The target is a dATP/dGTP diphosphohydrolase N-terminal domain-containing protein from an unclassified Candidatus Arthromitus.

Target sequence: MRTFASGAIRDDNDCKGRCDLLPLDIVINVKEDKPLNLIHNFKVSGEVEHLIDLLKLEMNEDIYNVLLDVSHRFGLGAIKYGDHNWQKGIPANVYIDSGTRHYLKYMRGDDDEDHRAAYIWNIMCCIWTCEHLPELNIYGILV

Starting minibinder sequence: SEAADEPTPGETLEERRARQARKRQRRRERRAAAETREELILARAEGSSSDDGDGMTKAEAKEYLRRQ

Structure prediction before any mutation:
């Protein structure tokens, strides 16, 4: 269990790797991948518009069912940590790490968890955090 | 059928996407069929693991309900 300076709580990720540290610019040269390119562009610029474009790409076919799928992850988080634990503030790189991991598992074909919903959940939380708690947008600090 | 939800050797990309979509639809159906808070919590919970604690495993859900 990890507690951030804001008081927000999240499970320990020590054994899962650091997907936020992947050099995505190199990865996309090996294989074109528009979602990873948008994540990369956010990481190097701090501009949340790249993540908004990512959501537009992922939700264009059926936004209302996607939102309902994601709502259940908010429901589970509320049980584990309280209704708005995620709004207390978690640094953007944590959401990028988890969001990228879920995206990779989704693309790999994993179905043991709704990885698409989990990926989208992390991107949404990242955008909200960067807009409402800009000090946690660590990628925007090195403009 | 749940047998159709299992990956097969040599699964094509199209077959993989179809399998993932069917399983996603089954999650929606289980959640829609839940009539109690307990049933909903179990229907929301995922399998044996949850990445980074942004979800809940069935084991975690059962333990939470036991403590209530």
């Amino acid at each position: 269990m990890r507690t951030f300076a804001s008081g927000a709580i999240r499970d320990d990720n020590d054994c899962k790797g650091r997907c936020d540290l992947l050099p995505l610019d190199i990865v996309i040269n090996v294989k074109e991948d528009k979602p990873l390119n948008l994540i990369h562009n956010f990481k190097v610029s701090g501009e949340v518009e790249h993540l908004i474009d990512l959501l537009k790409l992922e939700m264009n076919e059926d936004i209302y069912n996607v939102l309902l799928d994601v709502s259940h992850r908010f429901g589970l988080g509320a049980i584990k940590y309280g209704d708005h634990n995620w709004q207390k503030g978690i640094p953007a790189n944590v959401y990028i790490d988890s969001g990228t991991r879920h995206y990779l598992k989704y693309m790999r074909g994993d179905d043991d968890e709704d990885h698409r919903a989990a990926y989208i959940w992390n991107i949404m939380c990242c955008i909200w955090t960067c807009e409402h708690l800009p000090e946690l947008n660590i990628y925007g600090i090195l403009v | 059928s749940e047998a159709a939800d299992e990956p097969t050797p040599g699964e094509t990309l199209e077959e993989r996407r179809a399998r993932q979509a069917r399983k996603r639809q089954r999650r929606r159906e289980r959640r829609a069929a839940a009539e109690t808070r307990e049933e909903l919590i179990l229907a929301r919970a995922e399998g044996s693991s949850s990445d980074d604690g942004d979800g809940m495993t069935k084991a975690e859900a059962k333990e939470y309900l036991r403590r209530q």

All structures and binding effects described here come from computation, not experiment.

The first candidate, R44->M, leaves predicted binding essentially unchanged. In binder helix 2, R44 hydrogen-bonds to target H72 and rests against H72 and L76. Methionine keeps the packing without the bond, while binder R31 gains a hydrogen bond to H72, perhaps compensating. The starting design remains the running best.

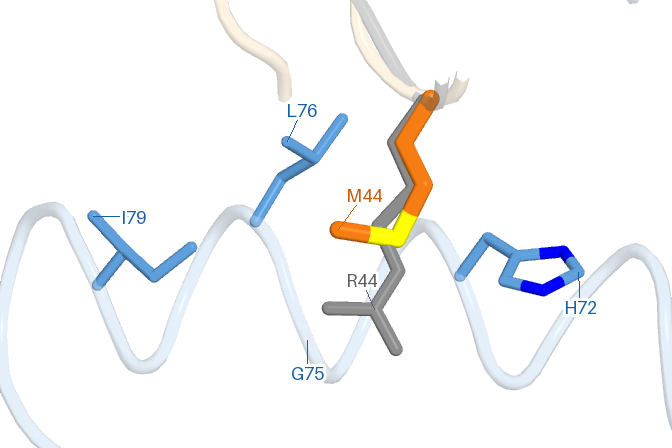
R44->M, with the old side chain in gray, the new one in orange and target H72, G75, L76 and I79 in blue. Each close-up shows one of several predicted models, with close polar atoms joined by dashes; only those that persist from model to model count as bonds in the text.

R28->Y + R31->Q is predicted to destabilize the complex. In binder helix 1, R28 touches target N65 and forms a salt bridge with D69, while R31 lies against target H72. The candidate cannot be placed reliably. Removing positive charge near D69 may be the cost, but neither mutation is isolated.

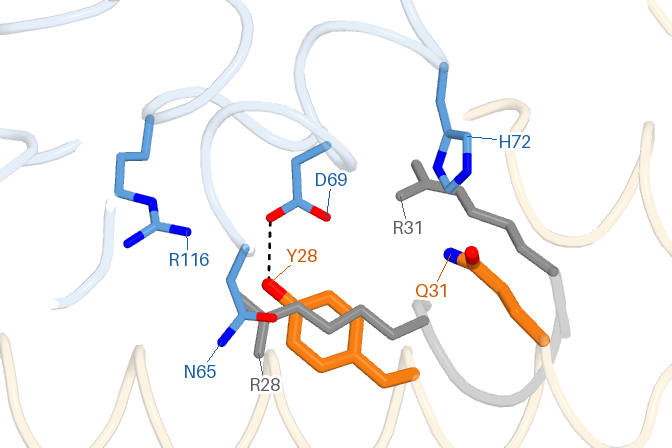
R28->Y + R31->Q beside target N65, D69, H72 and R116.

R31->T + E46->K is a poorer predicted binder than the starting design. It shortens the side chain that meets target H72 and reverses the charge of binder E46, which pairs with target R73. Without a dependable model of this complex, the cause remains open.

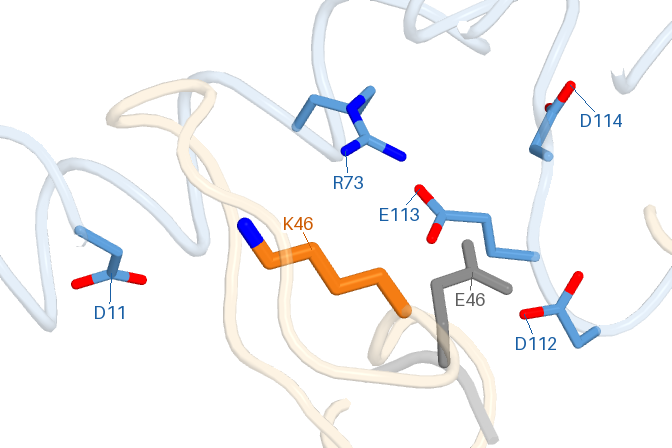
E46->K with target R73, D112, E113 and D114.

R27->W is predicted to bind much more tightly and becomes the running best. In helix 1, the arginine hydrogen-bonds to the backbone of target D111 and touches E113 and D114. Tryptophan gives up that bond and lies against all three, suggesting that this loop, although acidic, suits a broad ring better than a flexible cation. Binder R31 also gains bonds to target D69 and H72, and binder G47 replaces E46 in bonding to the target D114 backbone.

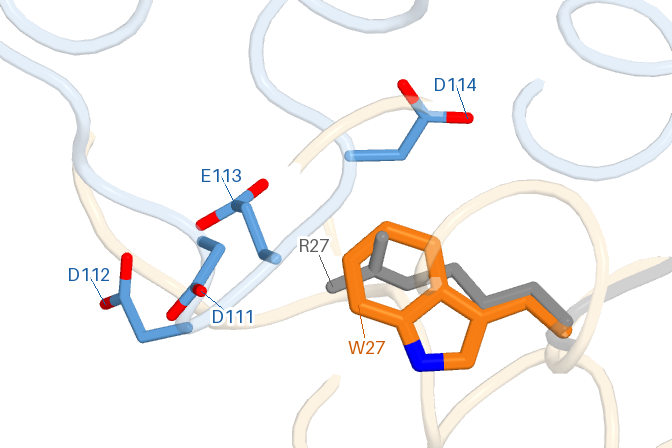
R27->W against target D111, D112, E113 and D114.

S48->A + D54->G improves predicted binding, and both mutations are carried forward. In the binder loop, S48 only grazes the target, whereas alanine packs against target R73. Glycine surrenders the salt bridges of D54 to target R10 and R73 and its hydrogen bonds to H102 and N122, but removes a negative charge near target E113. Binder G47, S50 and D51 gain polar contacts with target R73, H102 and K80, respectively. The loop may settle more comfortably, though the credit cannot be divided.

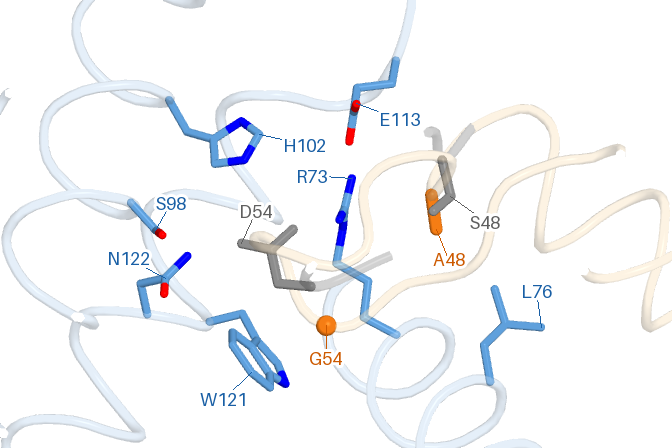
S48->A + D54->G among target R73, H102, E113, W121 and N122.

I41->Y + G54->A is predicted to destabilize the complex severely. Binder I41, in helix 2, makes a nonpolar contact with target I79, and binder G54 lightly brushes target R73, L76, G77 and W121. Either larger side chain could crowd its site, but no trustworthy structure emerges to show which.

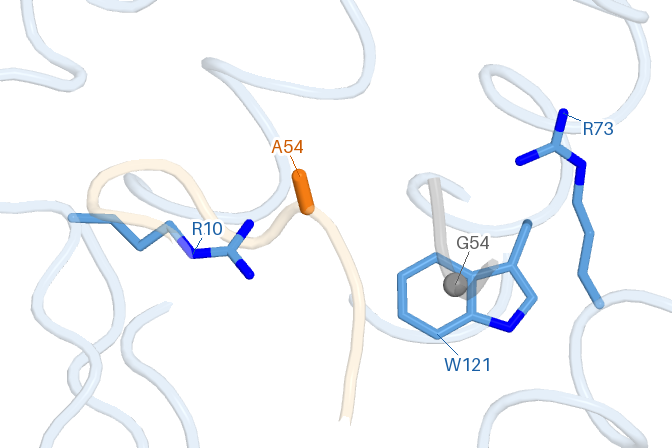
G54->A, overlaid on the earlier design's pose, near target R10, R73 and W121.

The reversion W27->R greatly reduces predicted binding. Arginine recovers its hydrogen bond to the target D111 backbone, but binder G47 loses its bonds to target R73 and D114, and binder A48 leaves R73. The ring thus appears to support contacts beyond its own.

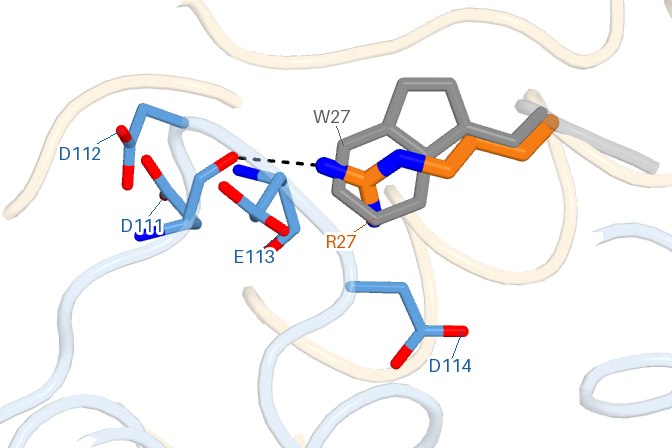
W27->R beside target D111 through D114.

G54->F is predicted to bind more weakly than the running best. Where glycine scarcely meets the target, phenylalanine reaches target G77, Y81, W86 and W121. These added contacts do not explain the loss; the binder loop may need the small size or backbone freedom of glycine.

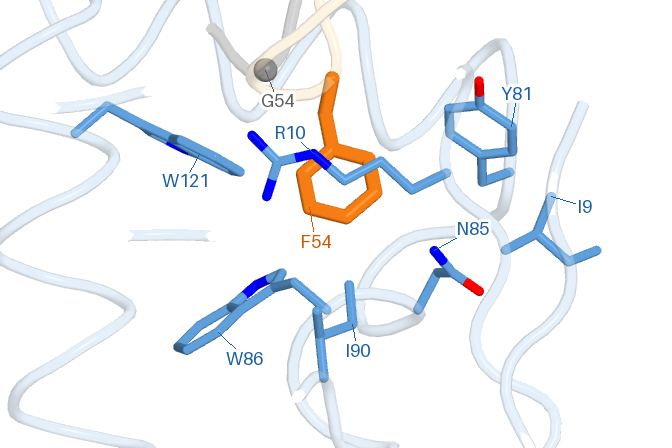
G54->F among target Y81, W86, I90 and W121.

With D51->N, predicted binding is sharply reduced. In the binder loop, D51 forms a salt bridge with target K80 and a hydrogen bond with Y81. Asparagine is similar in shape but neutral, so losing the ion pair may matter in this background, although the candidate's placement is uncertain.

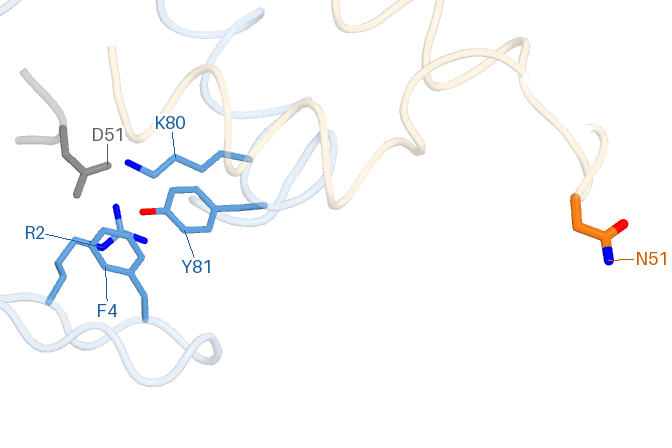
D51->N, superimposed on the earlier design's pose, with target R2, F4, K80 and Y81.

Q20->I is a far poorer predicted binder. From helix 1, glutamine hydrogen-bonds to the backbone of target Y106 and D110. Isoleucine preserves the packing against target Y106 and G109 but cannot make those bonds, and binder R19 loses its bond to the G109 backbone. This exposed stretch of backbone seems to need a polar partner.

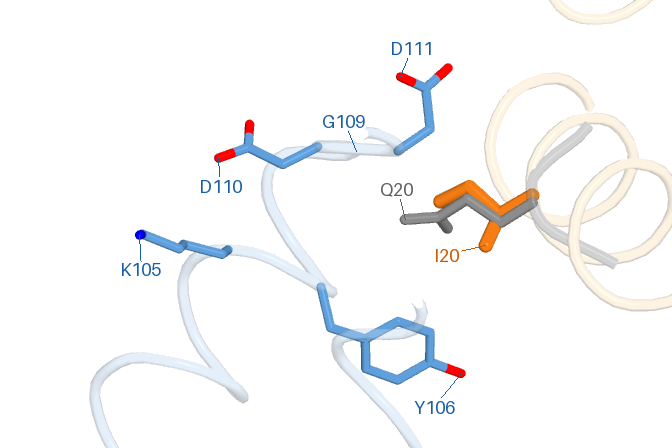
Q20->I next to target Y106, G109 and D110.

D51->R is predicted to bind much more weakly. It replaces the acidic partner of target K80 with a longer, positively charged side chain. Repulsion or crowding is plausible, but the modelled arrangement is too uncertain to confirm either.

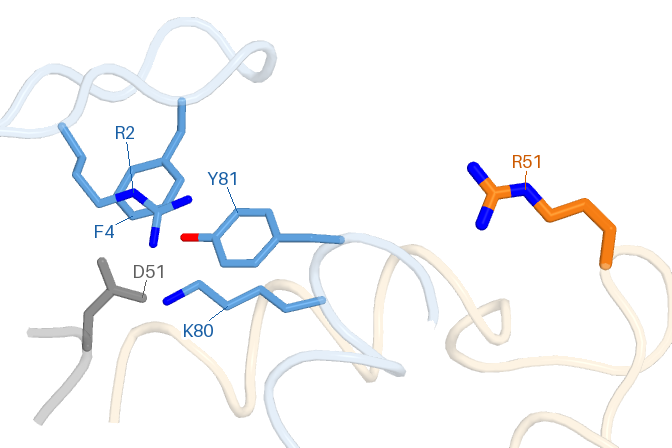
D51->R, placed on the earlier design's pose, near target R2, F4, K80 and Y81.

R44->M + D51->N is predicted to stabilize the complex and becomes the running best. Methionine retains the packing against target H72 and L76. Asparagine hydrogen-bonds to target K80 in place of the salt bridge, and the binder G55 backbone regains a bond to that lysine. Separately, R44->M is neutral in the starting design and D51->N is strongly unfavorable, so the mutations appear interdependent. Removing opposite charges together preserves the binder's net charge, which is one possible reason.

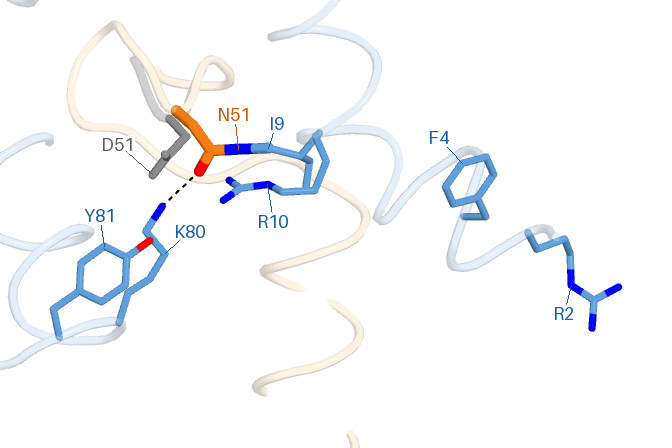
D51->N with target R2, F4, I9, R10, K80 and Y81.

S50->Q causes a large drop in predicted binding. This loop serine hydrogen-bonds to target H102 and E113, whereas glutamine only skims target D11 and K80. Binder N51 and G55 also lose their bonds to K80, suggesting that the longer side chain dislodges the surrounding loop.

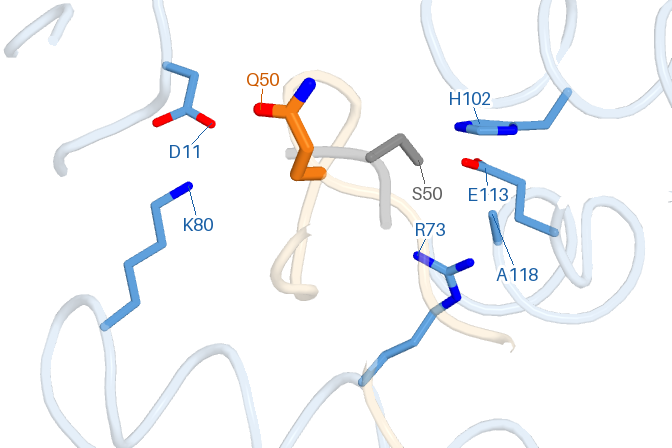
S50->Q amid target D11, R73, K80, H102 and E113.

R17->P + R28->V is predicted to destabilize the complex greatly. Binder R17 contacts target Y106 and M107, and binder R28 touches target N65 and pairs with D69. Neither replacement holds a lasting contact, although binder R24 picks up a salt bridge to D69. Proline may also distort helix 1, so either mutation could be responsible.

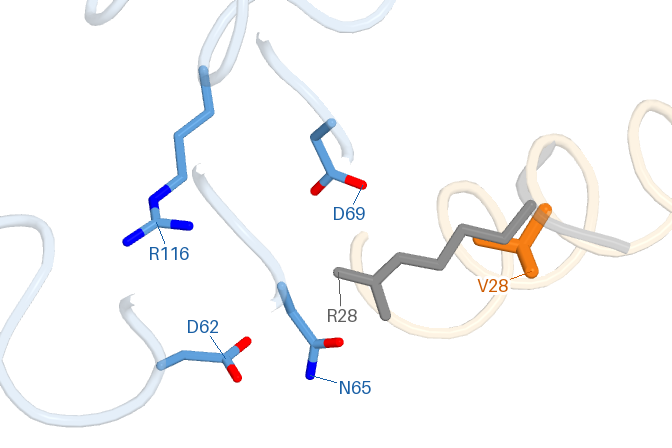
R28->V facing target D62, N65, D69 and R116.

E46->R is a much poorer predicted binder. In the running best, this helix 2 glutamate makes only glancing contact with target D112 and E113. A positive charge might seem suited to those neighbors, yet the candidate finds no convincing placement, and the contacts do not explain why.

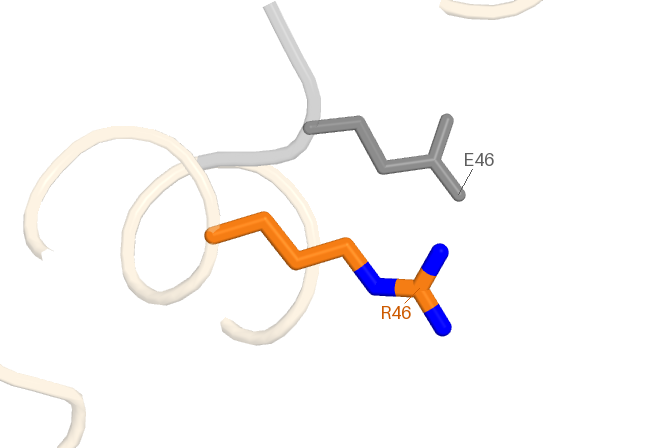
E46->R, overlaid on the earlier design's pose, with no target residue close enough to draw.

After R17->D, predicted binding is about the same, and the running best is retained. Aspartate loses the hydrogen bond to the target Y106 backbone and the packing against Y106 and M107, while binder R16 gains packing against M107. The contacts of R17 therefore look dispensable, which points to the proline or the loss of R28 as the problem in R17->P + R28->V.

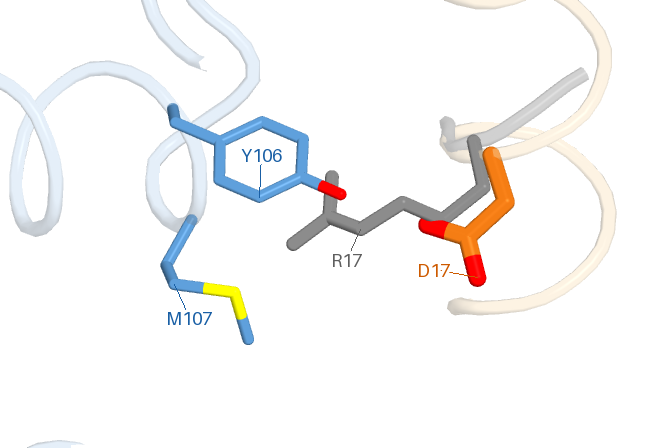
R17->D near target Y106 and M107.

E46->R + A59->L is predicted to bind far more weakly. Arginine makes no persistent target contact, and neither does alanine or leucine at position 59 in binder helix 3. Binder R17 loses its packing against target Y106, which hardly explains so large an effect. The result is consistent with that of E46->R alone.

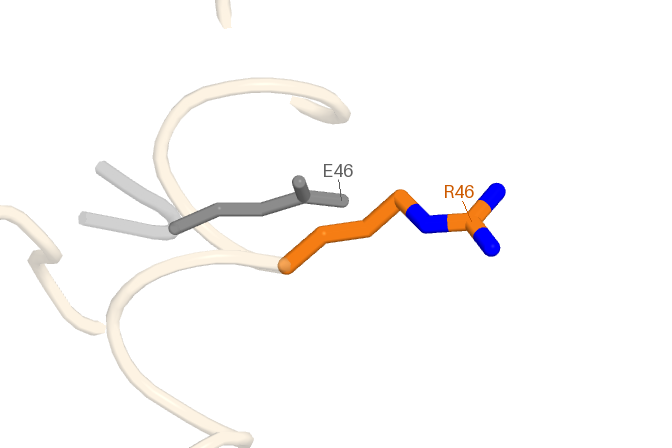
E46->R, with the old binder laid onto the new pose and no target residue near enough to show.

The best design overall carries R27->W + R44->M + S48->A + D51->N + D54->G. It is a far better predicted binder than the starting design, and its interface is modelled with confidence.

Final sequence: SEAADEPTPGETLEERRARQARKRQRWRERRAAAETREELILAMAEGASSNDGGGMTKAEAKEYLRRQ

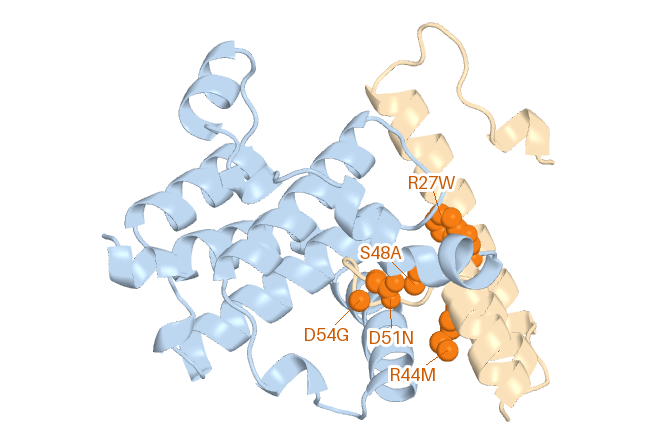
The final complex, with the target in pale blue, the binder in pale orange and the side chains that differ from the start as orange spheres.

Along binder helix 1, the predictions favor tryptophan at 27 against the target loop from D111 to D114, and a hydrogen-bonding glutamine at 20 for the backbone of target Y106 and D110. Binder R28 and R31 pair with target D69 and seem worth keeping, though neither is mutated alone, while position 17 tolerates aspartate. In helix 2, nonpolar I41 and M44 cover target H72, L76 and I79.

In the binder loop, the predictions favor compact residues: alanine at 48 together with glycine at 54, serine at 50 for target H102 and E113, and a partner for target K80 at 51, either aspartate alongside R44 or, better, asparagine alongside M44. They disfavor isoleucine at 20, arginine at 27, 46 or 51, and added bulk at 50 or 54, even where that bulk creates new contacts.